# Designing a minibinder for bacterial single-stranded DNA-binding protein

This site poses a problem of mixed chemistry. Its strands and loops place an exposed tryptophan and a methionine among lysines, an arginine, acidic groups and backbone atoms. A binder has to cover the greasy parts without stranding the polar ones.

The target is a bacterial single-stranded DNA-binding protein: MNKWIGIGRLVSDAELQFTAGKGTAVAKFKIAIDDGYGEHKKTDFIPIILWGKSAENLSSYLTKGTQVAVSGKISTRSWDKQDGTKGYATEITADMYGGIKLLGGKKNKSSSPFDGGNFEEDINPVDDGDCPF

The starting design is a helical minibinder of 77 residues: SSEEEILAYLESYPLQPLAEMIEYHIDGAPVDLSDLRRRVAAVMASDLSDAEKRRRLAYIFLEMVERVDEAEDAAAQ

All structures and binding changes here come from computation, and none has been measured in the lab. Each variant carries one binder mutation and is compared with the template, the best design so far. The template stays the same unless a mutation is said to be carried forward.

## Methionine in place of Ile6

Ile6, in the binder's first helix, rests against the target's Thr19, Val26 and Trp51. What does a longer, unbranched side chain do here?

The mutation is predicted to be harmless. Methionine keeps those partners and also reaches the target's Gln17 and Phe18, so wider contact does not automatically bring a gain.

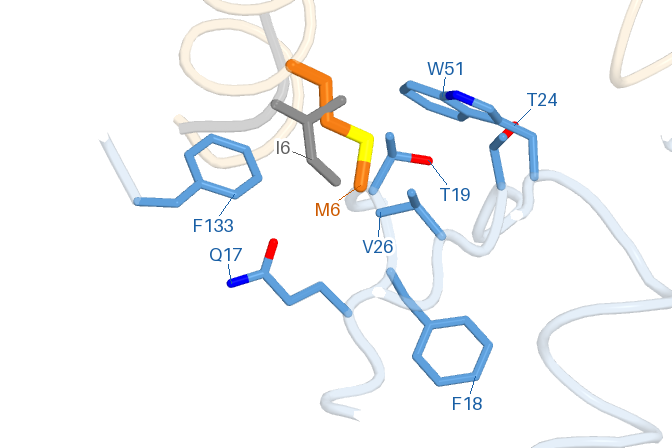
Methionine (orange) in place of Ile6 (gray), with target residues in blue, including Thr19, Val26 and Trp51. The close-ups each come from a single predicted structure, whose polar contacts are dashed; the discussion ignores those that don't recur across predictions.

## Tyrosine in place of Leu10

One turn along, Leu10 also lies against the target's Trp51. How does an aromatic ring compare?

Tyrosine is predicted to diminish binding sharply. The variant cannot be placed reliably on the target, perhaps because the ring is too bulky for this space.

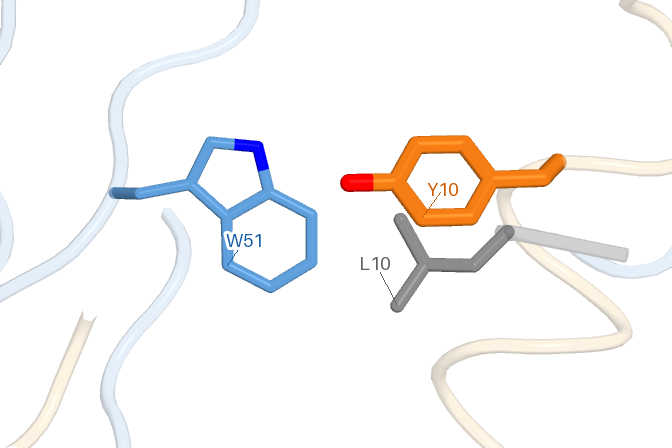
Tyrosine in place of Leu10 beside target Trp51, with the variant laid onto the template's pose.

## Aspartate in place of Tyr24

From the second helix, Tyr24 covers the target's Gly72, Lys73 and Asp95, and hydrogen-bonds to Lys3, Asp95 and the Gly72 backbone. What follows from trading ring for charge?

The trade is predicted to be harmful. Aspartate forms a salt bridge with the target's Lys73, which apparently cannot repay the lost packing and hydrogen bonds.

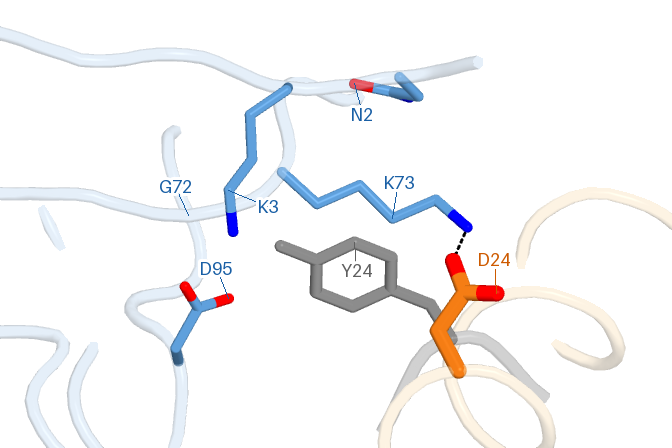
Aspartate in place of Tyr24, with target Lys3, Gly72, Lys73 and Asp95.

## Asparagine in place of Asp69

Asp69, in the fourth helix, sits against the target's Gly52 and Lys53 and hydrogen-bonds to the latter's backbone. Does its charge matter?

The neutral amide is predicted to diminish binding. Local contacts survive, though the binder's Ser12 loses its hydrogen bond to the target's Arg77. Weaker attraction to Lys53 may contribute.

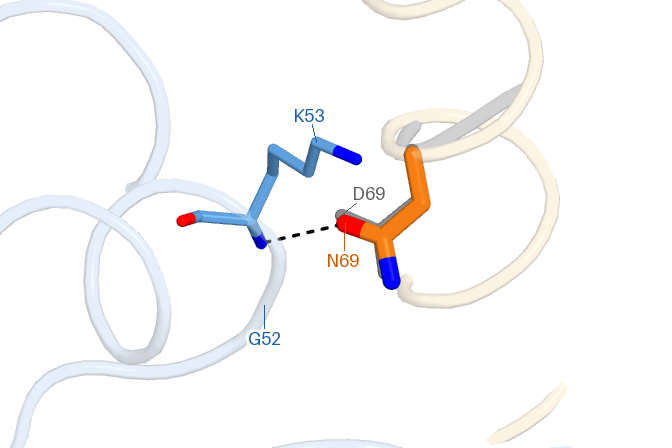
Asparagine in place of Asp69, with target Gly52 and Lys53.

## Tryptophan in place of Ser2

At the start of the first helix, Ser2 hydrogen-bonds to the backbone of the target's Phe18. How does a large ring fare?

It is predicted to be harmful. Tryptophan leans on the target's Thr19, and the binder's Glu66 gains a salt bridge with the target's Lys22. The backbone hydrogen bond disappears, however, a possible source of the cost.

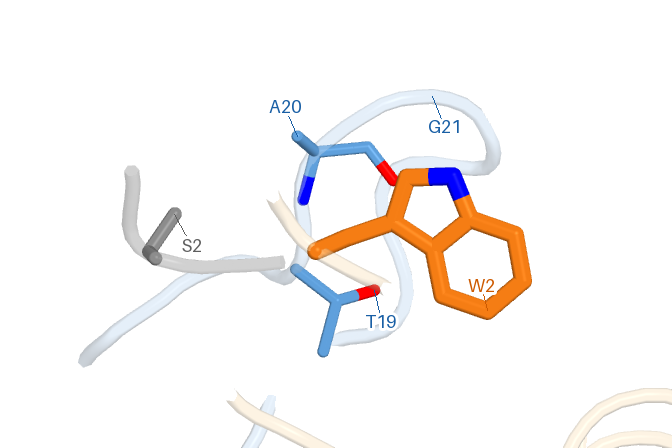
Tryptophan in place of Ser2 near target Thr19, Ala20 and Gly21, with the old binder laid onto the new pose.

## Methionine in place of Glu20

Glu20, in the second helix, only grazes the target's Lys73. What happens when it turns nonpolar?

Methionine is predicted to diminish binding. It makes the same faint contact, so contacts do not explain the result. Longer-range attraction between glutamate and lysine might.

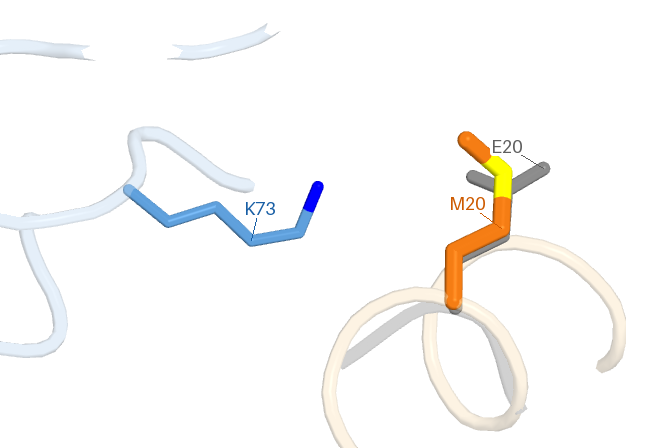
Methionine in place of Glu20, with target Lys73.

## Tyrosine in place of Leu62

Leu62, in the fourth helix, lightly brushes the target's Thr19, Thr24 and Trp51. What does extra bulk do here?

This mutation is predicted to be very harmful. No dependable arrangement of the complex emerges. The ring may crowd the target or the binder's own helices.

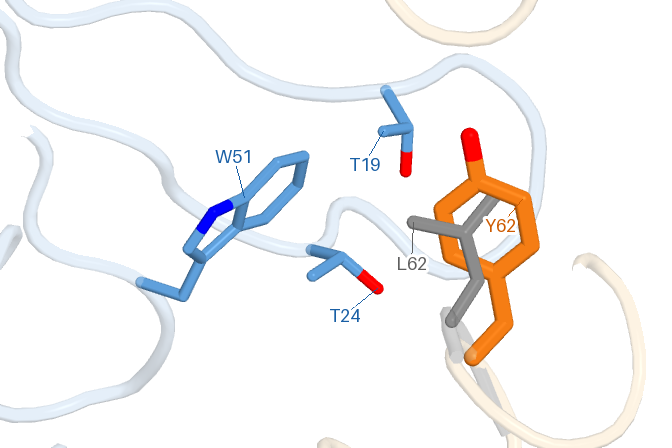
Tyrosine in place of Leu62, with target Thr19, Thr24 and Trp51.

## Valine in place of Glu20

Glu20 lies at the fringe of the target's Lys73. How does a short, branched side chain compare?

Valine is predicted to diminish binding severely, and the binder's placement becomes uncertain. Like methionine, it removes the negative charge. It also suits helices poorly, which could explain the larger loss.

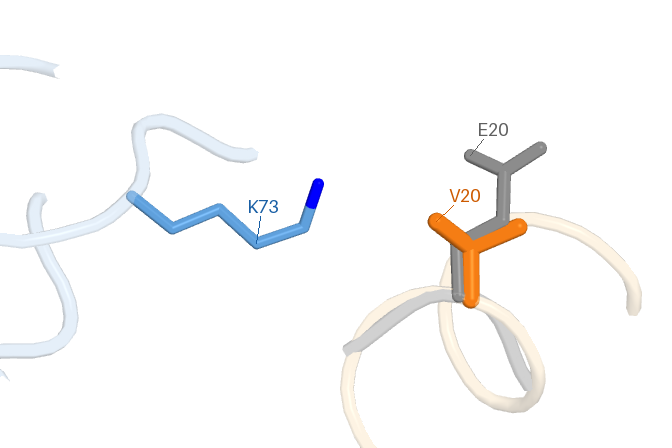
Valine in place of Glu20, with target Lys73.

## Alanine in place of Phe61

Phe61 reaches from the fourth helix to the target's Trp51. What is the effect of trimming it to a methyl group?

The trimming is predicted to be highly harmful. The modelled complex is no longer trustworthy. Removing the ring probably leaves a hollow beside the tryptophan.

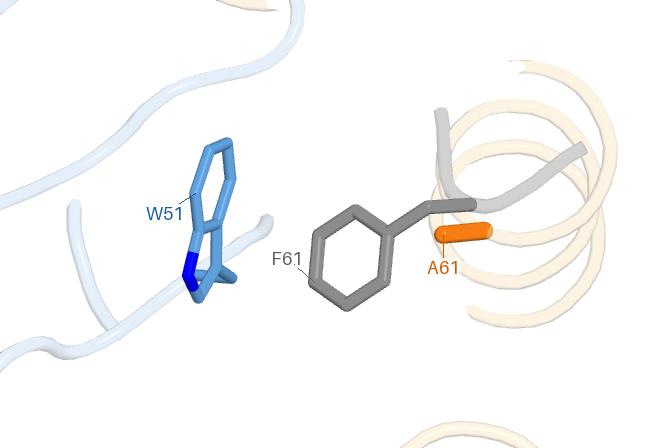
Alanine in place of Phe61, with target Trp51.

## Isoleucine in place of Leu10

Leu10 is one of the binder's contacts with the target's Trp51. Does the position of its branch matter?

The isomer is predicted to diminish binding. It still meets Trp51, and the binder's Glu66 gains a salt bridge to the target's Lys22, so the contacts offer no explanation. Taken with the tyrosine variant, this suggests a preference for leucine's particular shape.

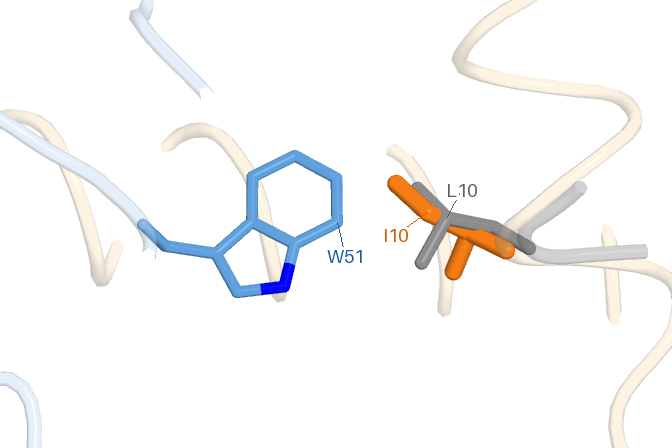
Isoleucine in place of Leu10, with target Trp51.

## Lysine in place of Ser12

Ser12 ends the first helix, touching and hydrogen-bonding to the target's Arg77 while its backbone pairs with that of Ser78. What does a long, positive side chain do?

Lysine is predicted to diminish binding greatly. The variant finds no convincing seat on the target, plausibly through crowding and repulsion from Arg77.

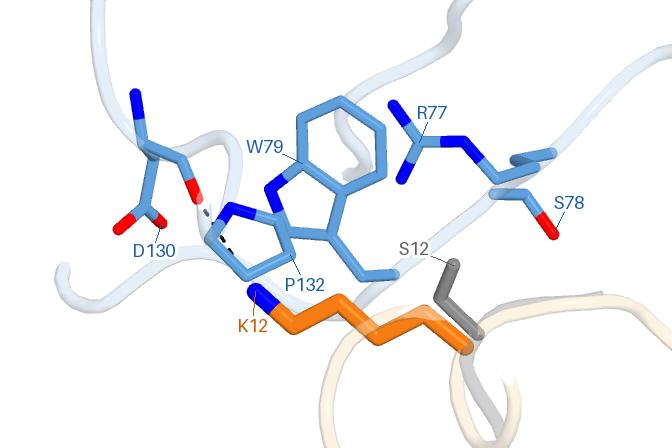
Lysine in place of Ser12, with target Arg77, Ser78 and Trp79.

## Isoleucine in place of Phe61

Phe61 sets its ring against the target's Trp51. How does a sizeable aliphatic group compare?

This too is predicted to be very harmful, leaving the binding geometry unresolved. Together with alanine, it suggests that the position needs the ring's size or flat shape as well as its greasiness.

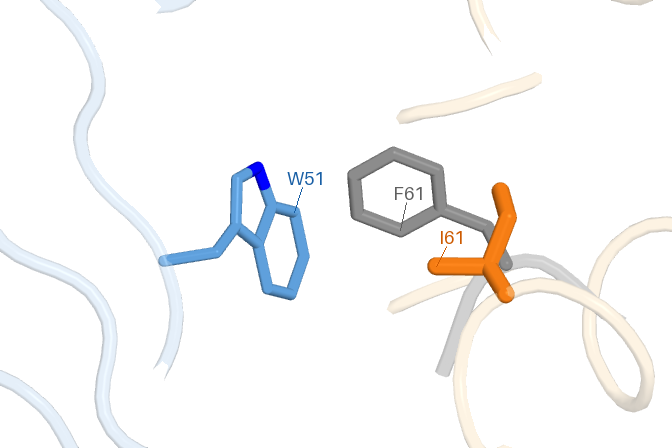
Isoleucine in place of Phe61, with target Trp51.

## Aspartate in place of Glu66

Glu66, in the fourth helix, lies along the target's Lys22. What comes of shortening the acid?

The change is predicted to be harmless. Aspartate keeps that contact and adds a hydrogen bond to the target's Thr24. Either length seems to serve.

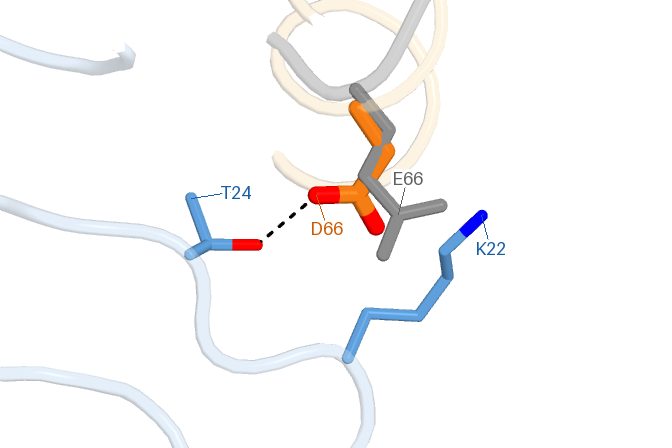
Aspartate in place of Glu66, with target Lys22 and Thr24.

## Glutamine in place of Ile6

Ile6 offers a nonpolar surface to the target's Thr19, Val26 and Trp51. How is a polar amide received?

Glutamine is predicted to leave binding about the same. It keeps Thr19 and Trp51, loses Val26 and hydrogen-bonds to the backbone of the target's Thr24. With methionine also tolerated, this position looks permissive.

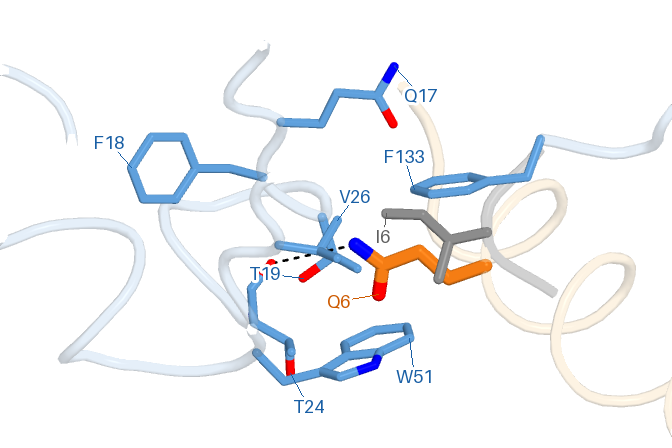
Glutamine in place of Ile6, with target Thr19, Thr24, Val26 and Trp51.

## Leucine in place of Tyr9

Tyr9, in the first helix, contacts the target's Trp51, Arg77 and Phe133 and hydrogen-bonds to Glu91. What changes without the ring and hydroxyl?

Very little: leucine is predicted to be harmless. It retains Trp51 and Arg77 and picks up the target's Ile49, which may offset losing Phe133 and Glu91.

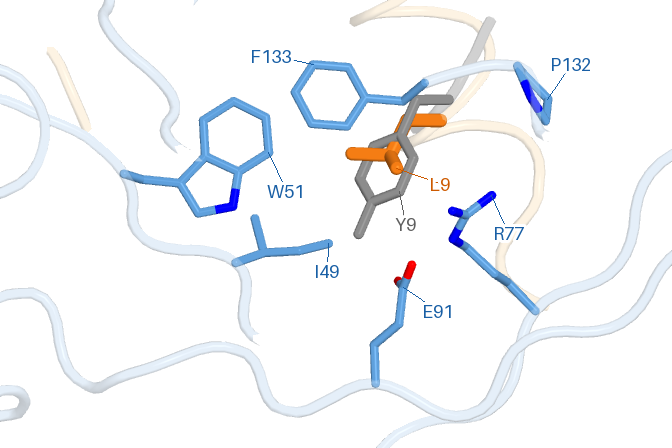
Leucine in place of Tyr9, with target Ile49, Trp51, Arg77, Glu91 and Phe133.

## Glutamine in place of His25

His25, in the second helix, rests on the target's Met96. How does a flexible amide compare?

Glutamine is predicted to boost binding. It keeps the contact and adds hydrogen bonds to the backbone of the target's Ala94 and Met96, probably reaching groups that the stiffer ring cannot. This mutation is carried forward into the template.

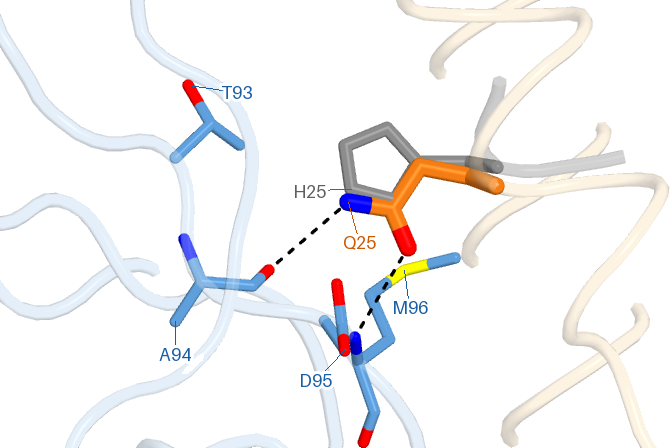
Glutamine in place of His25, with target Ala94, Asp95 and Met96.

## Glutamate in place of Pro17

Pro17, early in the second helix, has no consistent contact with the target. What does an acid do here?

On the template carrying Gln25, it is predicted to boost binding greatly. Glutamate forms a salt bridge with the target's Lys73 and both touches and hydrogen-bonds to Ser75. Elsewhere, the binder's Tyr13 gains the target's Thr76, while the binder's Met21 loses the target's Thr93. The gain likely comes from pairing with lysine while the binder's Tyr24 stays in place. This mutation is also carried forward.

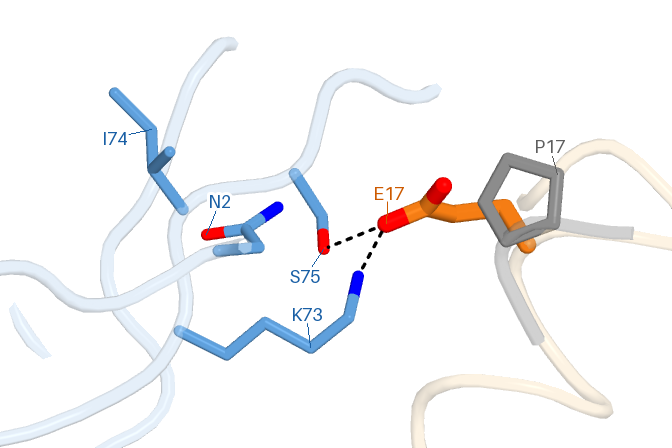
Glutamate in place of Pro17, with target Lys73, Ile74 and Ser75.

## Glutamate in place of Asp73

The binder's Asp73, in the fourth helix, forms a salt bridge with the target's Lys53. Does a longer reach matter?

The mutation is predicted to be harmless. The bridge persists, suggesting that either acid can meet the flexible lysine, and the template keeps aspartate.

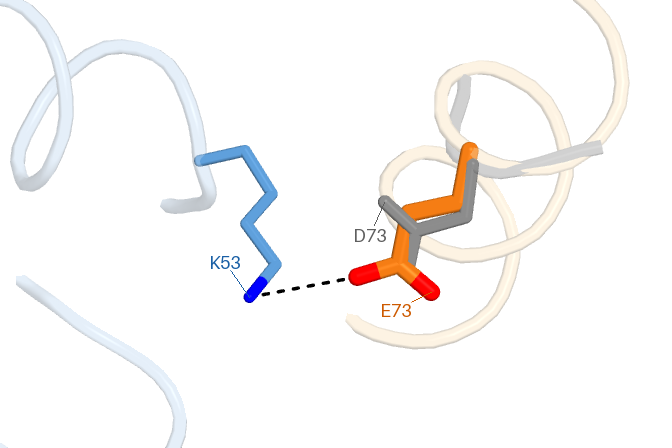
Glutamate in place of the binder's Asp73, with target Lys53.

## The resulting design

The best design carries glutamine in place of His25 and glutamate in place of Pro17. It has a confidently modelled interface and is predicted to bind far better than the starting design.

Its sequence is: SSEEEILAYLESYPLQELAEMIEYQIDGAPVDLSDLRRRVAAVMASDLSDAEKRRRLAYIFLEMVERVDEAEDAAAQ

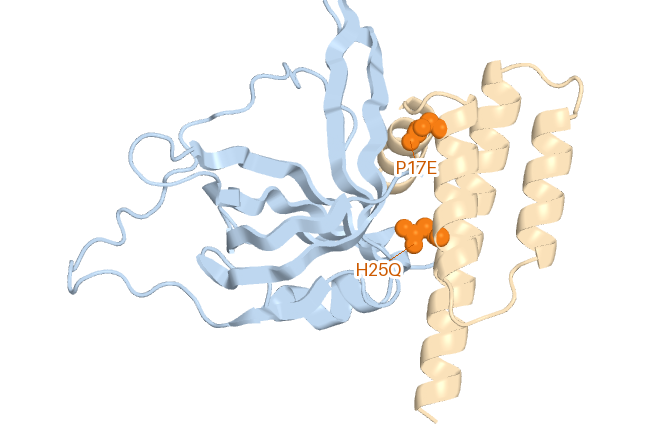
The final complex, with the target pale blue, the binder pale orange and the side chains that differ from the start as orange spheres.

## What this target wants from a binder

The predictions favor a closely fitted nonpolar cluster around the target's Trp51, with leucine at binder positions 10 and 62 and phenylalanine at 61. They disfavor tyrosine at 10 or 62, isoleucine at 10 or 61, and alanine at 61. Binder positions 6 and 9 are more forgiving.

Around that cluster, they favor acids facing the target's lysines: binder Glu17 and Glu20 near Lys73, Asp69 and either acid at position 73 near Lys53, and either acid at 66 near Lys22. The binder's Tyr24 and Gln25 supply hydrogen bonds, including to the target's backbone, and small serines are preferred over lysine at 12 and tryptophan at 2.

The changes to avoid are neutralizing Glu20 or Asp69, setting a positive charge beside the target's Arg77, and giving up Tyr24 for a salt bridge. The predicted gains come from adding polar partners at underused positions while leaving the nonpolar cluster intact.